# Substitutions in a minibinder against RuvC

The target was the crossover junction endodeoxyribonuclease RuvC from Alphaproteobacteria.

Target sequence: MRLIGLDPSLTRTGWGIIDVKGRDFAFVASGAVRTNPKQTMAERLGHLDCELGKVLETHGPAEAALEQIFVNRNPRSTLALGLARGAVFVSVARRQMPVHEYAPATVKQAVTGQGNASKERVAALVRALLPKATLETHDASDALAVAICHANHARSHARLVVTGGCP

Starting binder sequence: DPDHYLSYMQVDNHIRIAENLMKRGAPLSDLKFHARQLRKFAERAPDEESKERLRAAARRLEARIREAEQ

A model of the two together, with the target as the first chain:
Amino acid sequence: MRLIGLDPSLTRTGWGIIDVKGRDFAFVASGAVRTNPKQTMAERLGHLDCELGKVLETHGPAEAALEQIFVNRNPRSTLALGLARGAVFVSVARRQMPVHEYAPATVKQAVTGQGNASKERVAALVRALLPKATLETHDASDALAVAICHANHARSHARLVVTGGCP
Amino acid sequence: DPDHYLSYMQVDNHIRIAENLMKRGAPLSDLKFHARQLRKFAERAPDEESKERLRAAARRLEARIREAEQ
Repeated sequence: MRLIGLDPSLTRTGWGIIDVKGRDFAFVASGAVRTNPKQTMAERLGHLDCELGKVLETHGPAEAALEQIFVNRNPRSTLALGLARGAVFVSVARRQMPVHEYAPATVKQAVTGQGNASKERVAALVRALLPKATLETHDASDALAVAICHANHARSHARLVVTGGCP
Repeated sequence: DPDHYLSYMQVDNHIRIAENLMKRGAPLSDLKFHARQLRKFAERAPDEESKERLRAAARRLEARIREAEQ
């Protein structure tokens, strides 16, 4: 099963793709979609949708995963983030892909075993886990962390069935 | 509570991290940190086989650390 993790941002939306087979997974691709801050909101969101659409069509992931957000006290940054997330949700939903959301602590626990791990620790362990990934920014590593988190949760129920002695 | 027991995938991932850290020649601080985590993870292993796999991986990192500190 191929999974895409997404880290929406109006300026730079991170994405990361892994293939999952049983308890194994492998790096497929990662990157970021950047928008021009001097363009209108409509132009930026349209560009985000267009470029993410190319990623989704090129790699054909079966499911998408995102990190949950919490409203903060900065209304402008919250609105911009919400608009970028909305564009990402529409892009994924138009392709009839299931979308899963995870709390930040859940993502950190999945990668590091600790829900309060630093972003630097998460990035370091993502690099160690996926050595073929080129991670120049935190955006791609954060997106891959979400994909790994989803892989863990998608397989948690199979733990009980597999260990029950079925060959 | 997601911290009570590791999934089999999480066990495999943490062992794979240990192997890749050693293969890449990662900084000694990363080896030390992960060796401590593997021993903590063994206490949360889903079964006895997984517990021993985690402990064995920790011993491999610890041996590499001892070699580097000589």

All structures were predicted and all binding outcomes inferred from them, with nothing measured.

## Methionine 9 to leucine and glutamate 67 to arginine

In the binder's first helix, Met9 lay against the target's Arg23, Phe25, Ala151, Asn152 and Arg155. Glu67, in the third helix, had no steady contact. With both substitutions, the binder was predicted to bind more weakly than the starting design. Its placement was uncertain. Branched leucine may have fitted less well than flexible methionine, though the two effects could not be separated.

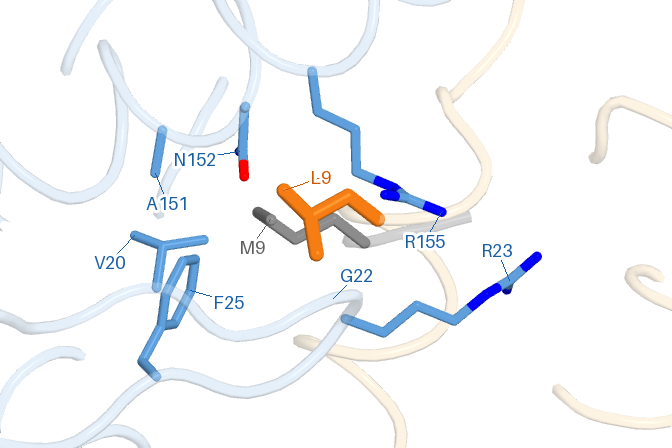
Methionine 9 to leucine near the target's Arg23, Phe25 and Ala151, with the old side chain gray, the new one orange and target residues blue. These views use one predicted model apiece and draw its polar contacts as dashes; the description keeps to bonds found in a majority of the models.

## Serine 7 to threonine

The binder's loop residue Ser7 grazed the target's Asn152. With threonine, the predicted hold on the target was about the same. Thr7 hydrogen-bonded to Asn152, apparently adding too little to matter, and was not kept.

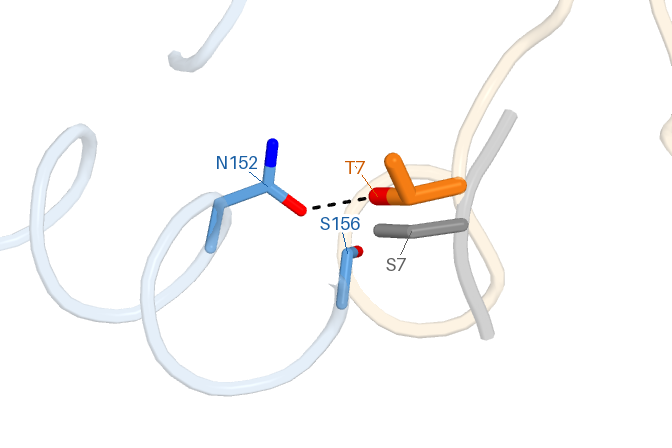
Serine 7 to threonine near the target's Asn152 and Ser156.

## Arginine 16 to phenylalanine and leucine 21 to alanine

In the first helix, Arg16 formed a salt bridge with the target's Asp24 and leaned on its Leu129, while Leu21 brushed its Ala128. Owing to these substitutions, the modelled complex weakened. No reliable pose emerged. Phenylalanine cannot form a salt bridge and alanine has little reach, so either could have contributed.

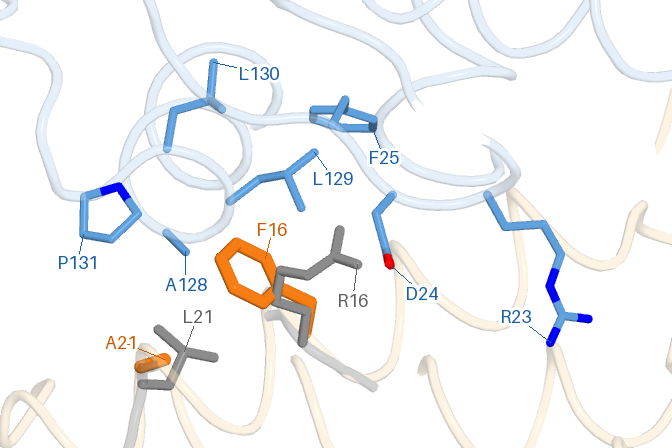
Arginine 16 to phenylalanine and leucine 21 to alanine, overlaid on the earlier pose near the target's Asp24, Ala128 and Leu129.

## Tyrosine 5 to phenylalanine

Tyr5, in a binder loop, had no lasting target contact. Removing its hydroxyl did not appreciably alter predicted binding. The variant's pose was uncertain, leaving no contacts to interpret, and the starting design stayed.

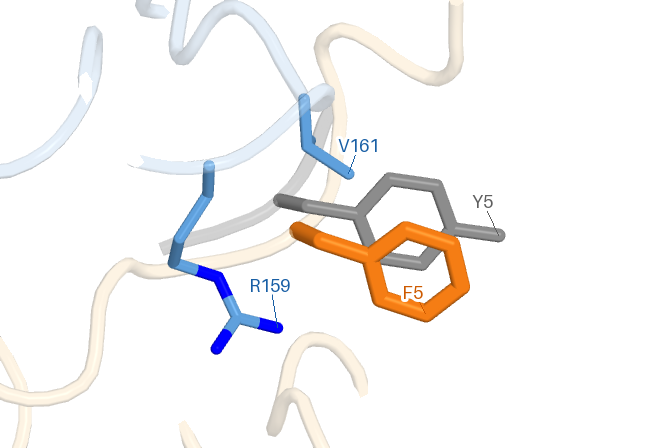
Tyrosine 5 to phenylalanine near the target's Arg159 and Val161.

## Methionine 9 to threonine

This substitution changed only Met9, which rested on the target's surface around Phe25 and Ala151. Set against the starting design, the variant was a weaker predicted binder. It could not be placed with confidence. Short, polar threonine probably could not cover the same surface.

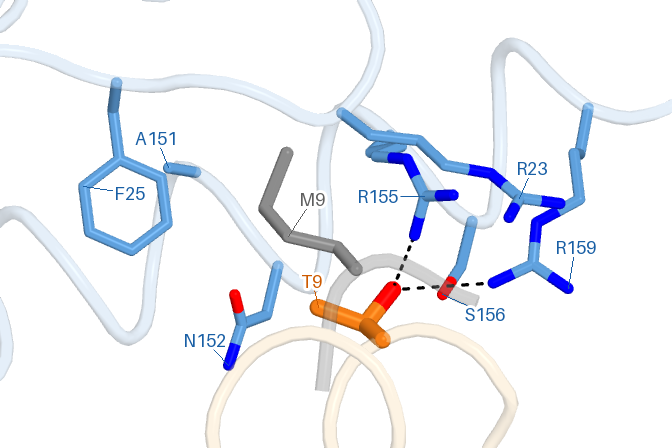
Methionine 9 to threonine near the target's Phe25, Ala151 and Arg155.

## Isoleucine 17 to phenylalanine

Ile17, in the first helix, nestled against the target's Leu125, Ala128 and Leu129. The phenylalanine variant was predicted to bind more weakly than the starting design. No dependable pose was found, but a rigid ring may have been the wrong shape for this hydrophobic patch.

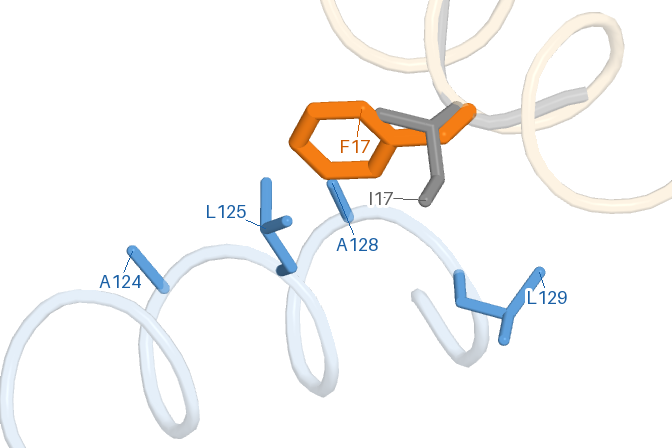
Isoleucine 17 to phenylalanine, overlaid on the earlier pose near the target's Leu125, Ala128 and Leu129.

## Glutamine 10 to glutamate and proline 46 to tyrosine

Gln10, in the first helix, skimmed the target's Gln109, Ala110 and Asn152; the loop residue Pro46 made no steady contact. The variant's computed hold was essentially unchanged. Glu10 settled against Asn152, and Tyr46 just reached the target's Val161. Gains and losses elsewhere may have cancelled, and neither substitution was kept.

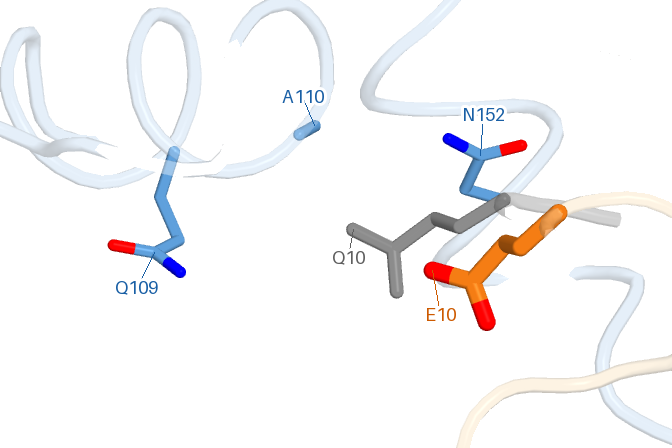
Glutamine 10 to glutamate near the target's Gln109, Ala110 and Asn152.

## Aspartate 3 to glutamate and histidine 14 to tryptophan

The binder's loop residue Asp3 grazed the target's Gln109, and His14, in the first helix, rested on its Thr112. Owing to this pair of substitutions, the modelled complex strengthened greatly, and the variant became the best design so far. Glu3 made no steady contact, whereas Trp14 spread across the target's Val111, Thr112 and Gly113. The binder's Gln10, Asn20 and Phe33 also gained packing, although its Arg44 lost a hydrogen bond. The larger ring was the likelier cause, but neither substitution was tested alone.

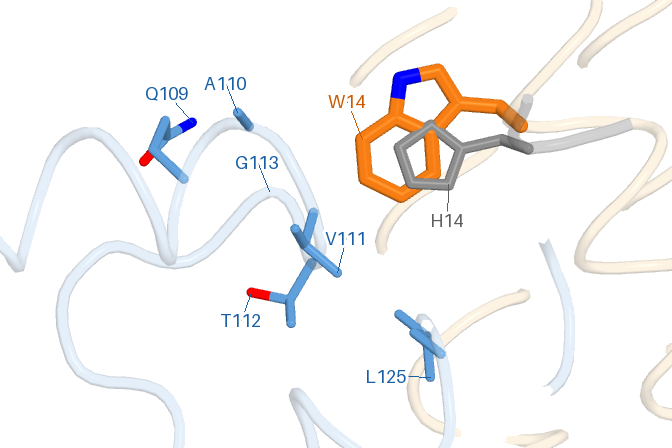
Histidine 14 to tryptophan near the target's Val111, Thr112 and Gly113.

## Serine 7 to threonine, alongside Glu3 and Trp14

In the best design so far, Ser7 had no steady target contact. Threonine left predicted binding about where it was. Thr7 now touched the target's Ser156, presumably too peripheral a contact to help, and serine stayed.

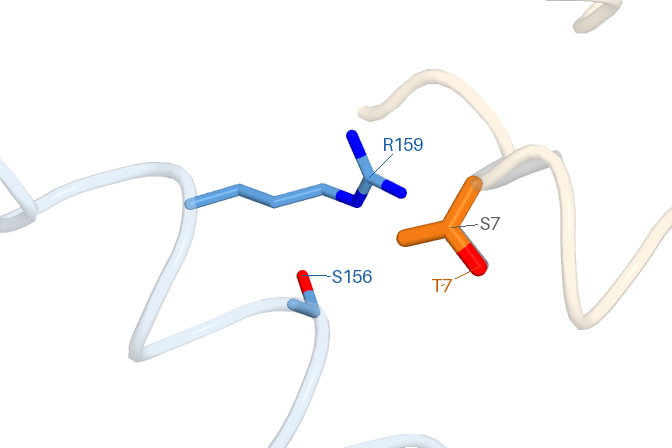
Serine 7 to threonine near the target's Ser156 and Arg159.

## Arginine 16 to glutamate and arginine 24 to tyrosine

Arg16 paired with the target's Asp24, while the binder's Arg24, also in the first helix, lay against the target's like-charged Arg127. Set against the best design so far, this variant was a weaker predicted binder. Glu16 touched the target's Leu129 and Tyr24 its Pro131. Replacing the salt bridge with a negative charge near Asp24 plausibly hurt, though Tyr24 may have shared the blame.

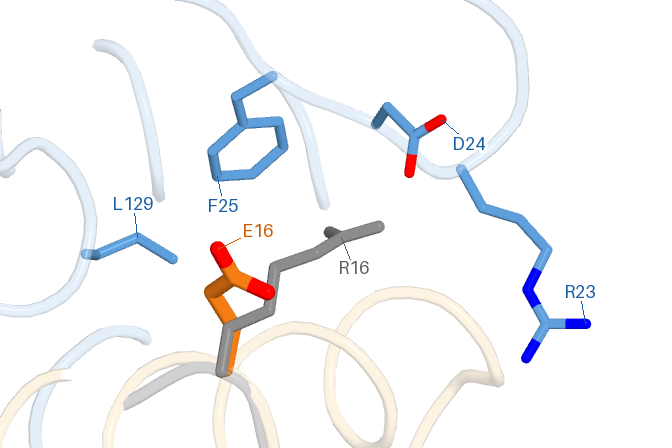
Arginine 16 to glutamate near the target's Asp24 and Leu129.

## Aspartate 30 to tyrosine

Asp30, in the binder's second helix, formed a salt bridge with the target's Arg121. The tyrosine variant was predicted to bind far more weakly than the best design so far. Its pose was unresolved. The bulky, neutral ring could not supply the charge pairing, which had probably anchored this helix.

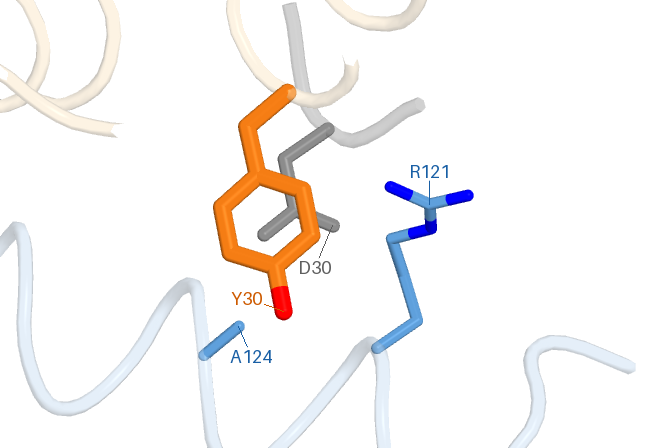
Aspartate 30 to tyrosine near the target's Arg121 and Ala124.

## Isoleucine 17 to leucine

Ile17 sat on the target's Leu125, Ala128 and Leu129. With its isomer leucine, the predicted hold was far weaker. Leu17 touched the same three residues, but the binder's Met9 lost contact with the target's Phe25, Asn13 with Leu129, and Gln37 with Thr112. Together with the phenylalanine result, this suggested that exact shape mattered here, beyond hydrophobicity.

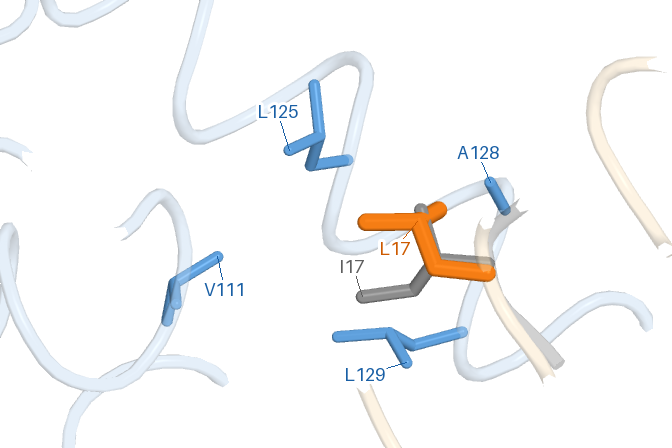
Isoleucine 17 to leucine near the target's Val111, Leu125, Ala128 and Leu129.

## Phenylalanine 33 to methionine

Phe33, in the second helix, lay across the target's Thr112, Gln114 and Arg121. Owing to the methionine substitution, the modelled complex weakened. Met33 reached only Arg121 and the binder shifted, gaining hydrogen bonds at Ser7 and Trp14 but losing contacts that included Asp30's salt bridge. The broad ring had probably braced this helix better than a slender chain could.

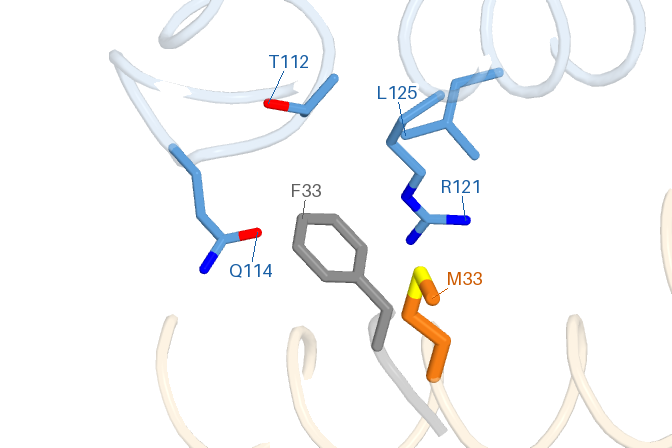
Phenylalanine 33 to methionine near the target's Thr112, Gln114 and Arg121.

## Arginine 24 to valine

The binder's Arg24 leaned on the target's Arg127 despite their matching charges. In this binder, valine reduced predicted binding. Val24 made no steady contact. Lost packing may have outweighed any relief from repulsion, and valine also tends to suit helices less well.

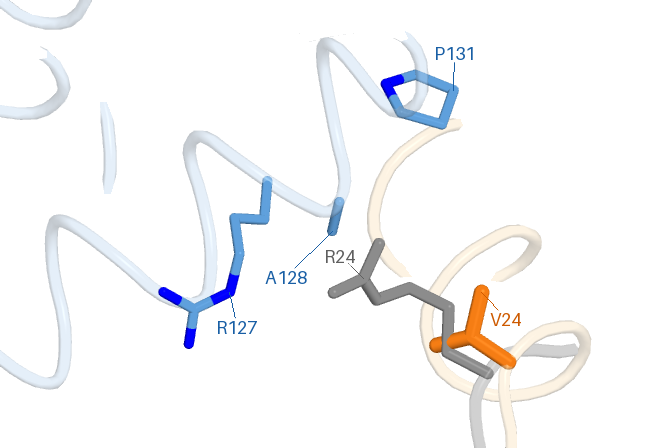
Arginine 24 to valine near the target's Arg127, Ala128 and Pro131.

## Methionine 9 to aspartate and arginine 16 to aspartate

Met9 rested on the target's Phe25, Ala151 and Arg155, and Arg16 paired with its Asp24. Set against the best design so far, the variant was a far weaker predicted binder. It had no trustworthy pose. One substitution put a charge where nonpolar packing had been, and the other turned likely attraction into repulsion; their separate costs were unknown.

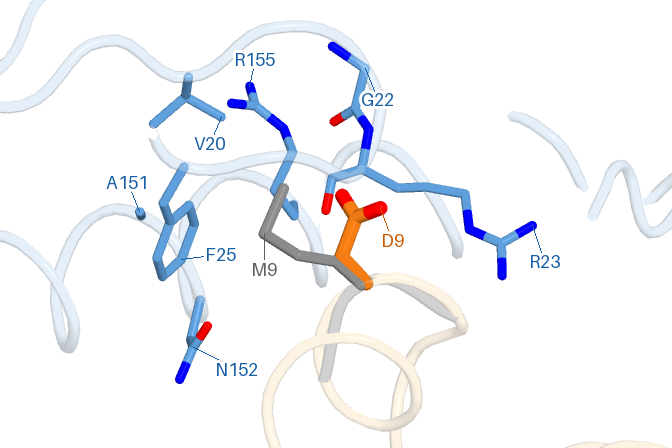
Methionine 9 to aspartate, overlaid on the earlier pose near the target's Phe25, Ala151 and Arg155.

## Asparagine 13 to methionine

Asn13, in the first helix, touched the target's Phe25 and Leu129. The methionine variant was predicted to bind far more strongly and became the best design so far, retaining Glu3 and Trp14. Met13 touched the same two residues, and the binder's Arg16 gained a hydrogen bond to the Phe25 backbone. A flexible, nonpolar chain probably suited these hydrophobic neighbors better than an amide, which is costly to strip of water.

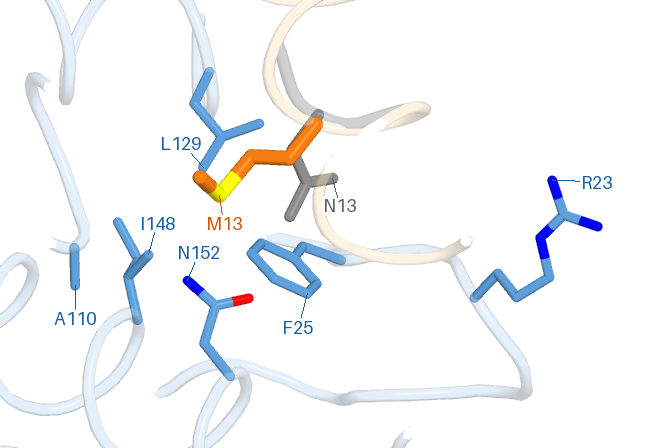
Asparagine 13 to methionine near the target's Phe25, Leu129 and Ile148.

## Phenylalanine 33 to aspartate

Phe33 still covered the target's Thr112, Gln114 and Arg121. With aspartate, the computed hold was far weaker. Asp33 made no steady contact, even with Arg121, and the binder's Gln37 lost its hydrogen bonds to the target's backbone at Thr112 and Gly113. As with methionine, losing the ring seemed to unseat the second helix.

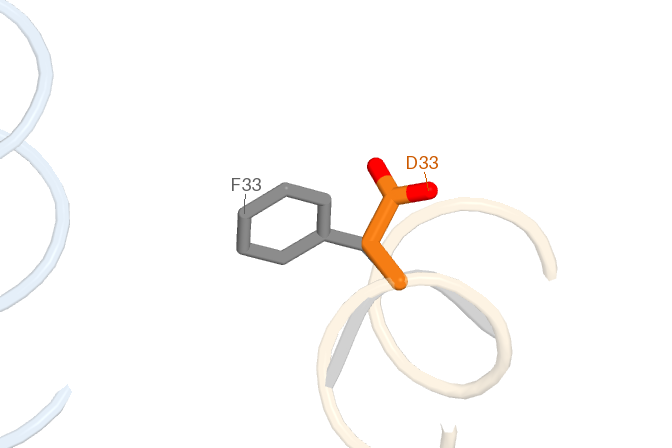
Phenylalanine 33 to aspartate, with the earlier binder overlaid on the variant's pose and no target residues drawn.

## Tryptophan 14 to tyrosine

With Met13 in place, Trp14 only brushed the target's Gln109, Ala110, Val111 and Gly113. Owing to the tyrosine substitution, the modelled complex strengthened, giving a new best design so far. Tyr14 hydrogen-bonded to the Ala110 backbone. Its hydroxyl probably provided a well-directed polar contact where tryptophan had fitted loosely.

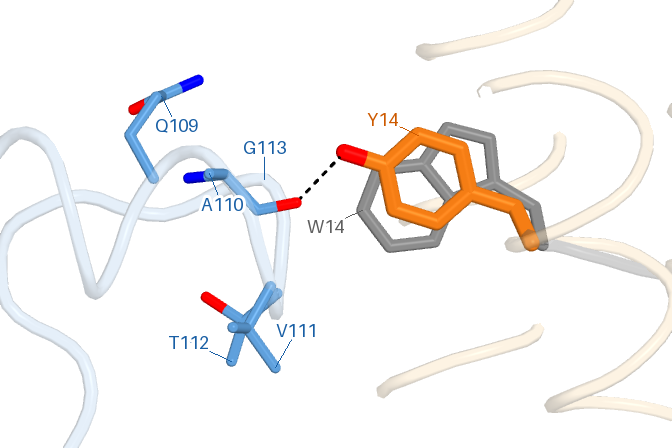
Tryptophan 14 to tyrosine near the target's Ala110, Val111 and Gly113.

## Arginine 24 to tryptophan

The binder's Arg24 now only skimmed the target's Arg127, Ala128 and Pro131. Tryptophan did not noticeably alter predicted binding and was not kept. Trp24 lay against Pro131, perhaps just compensating for arginine's light contacts.

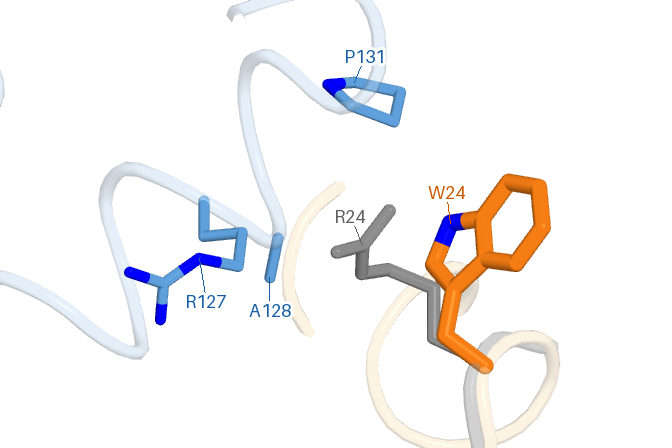
Arginine 24 to tryptophan near the target's Arg127, Ala128 and Pro131.

## The final design

The best design overall differed from the start by aspartate 3 to glutamate, asparagine 13 to methionine and histidine 14 to tyrosine. It was predicted to bind far more strongly than the start, with a confidently modelled interface.

Final binder sequence: DPEHYLSYMQVDMYIRIAENLMKRGAPLSDLKFHARQLRKFAERAPDEESKERLRAAARRLEARIREAEQ

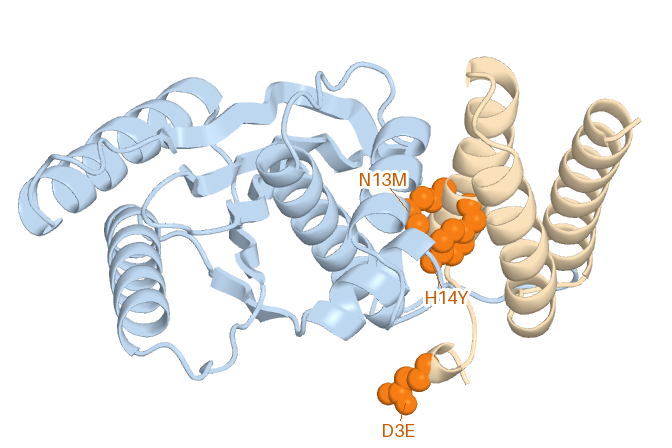
The whole final complex, with the target pale blue, the binder pale orange and the side chains that differ from the start as orange spheres.

## What the predictions favored against this target

The predictions favored a hydrophobic face on the binder's first helix: Met9 against the target's Phe25 and Ala151, Met13 against Phe25 and Leu129, and Ile17 against Leu125 and Leu129. Beside these, position 14 did best with tyrosine, which bonded to the target's backbone at Ala110.

Charge pairs flanked this face, with the binder's Asp12 meeting the target's Arg23, Arg16 meeting Asp24, and Asp30 meeting Arg121, although Asp12 was never varied and Arg16 only alongside other substitutions. On the second helix, the predictions favored an aromatic ring at position 33, over the target's Thr112, Gln114 and Arg121, with the binder's Gln37 bonding to the target backbone nearby.

The predictions argued against short polar side chains at binder positions 9 and 13, leucine or phenylalanine at 17, valine at 24, and giving up the ring at 33 or the charges at 16 and 30. The substitutions tried at positions 5, 7, 10 and 46 made little computed difference, even when they added a contact.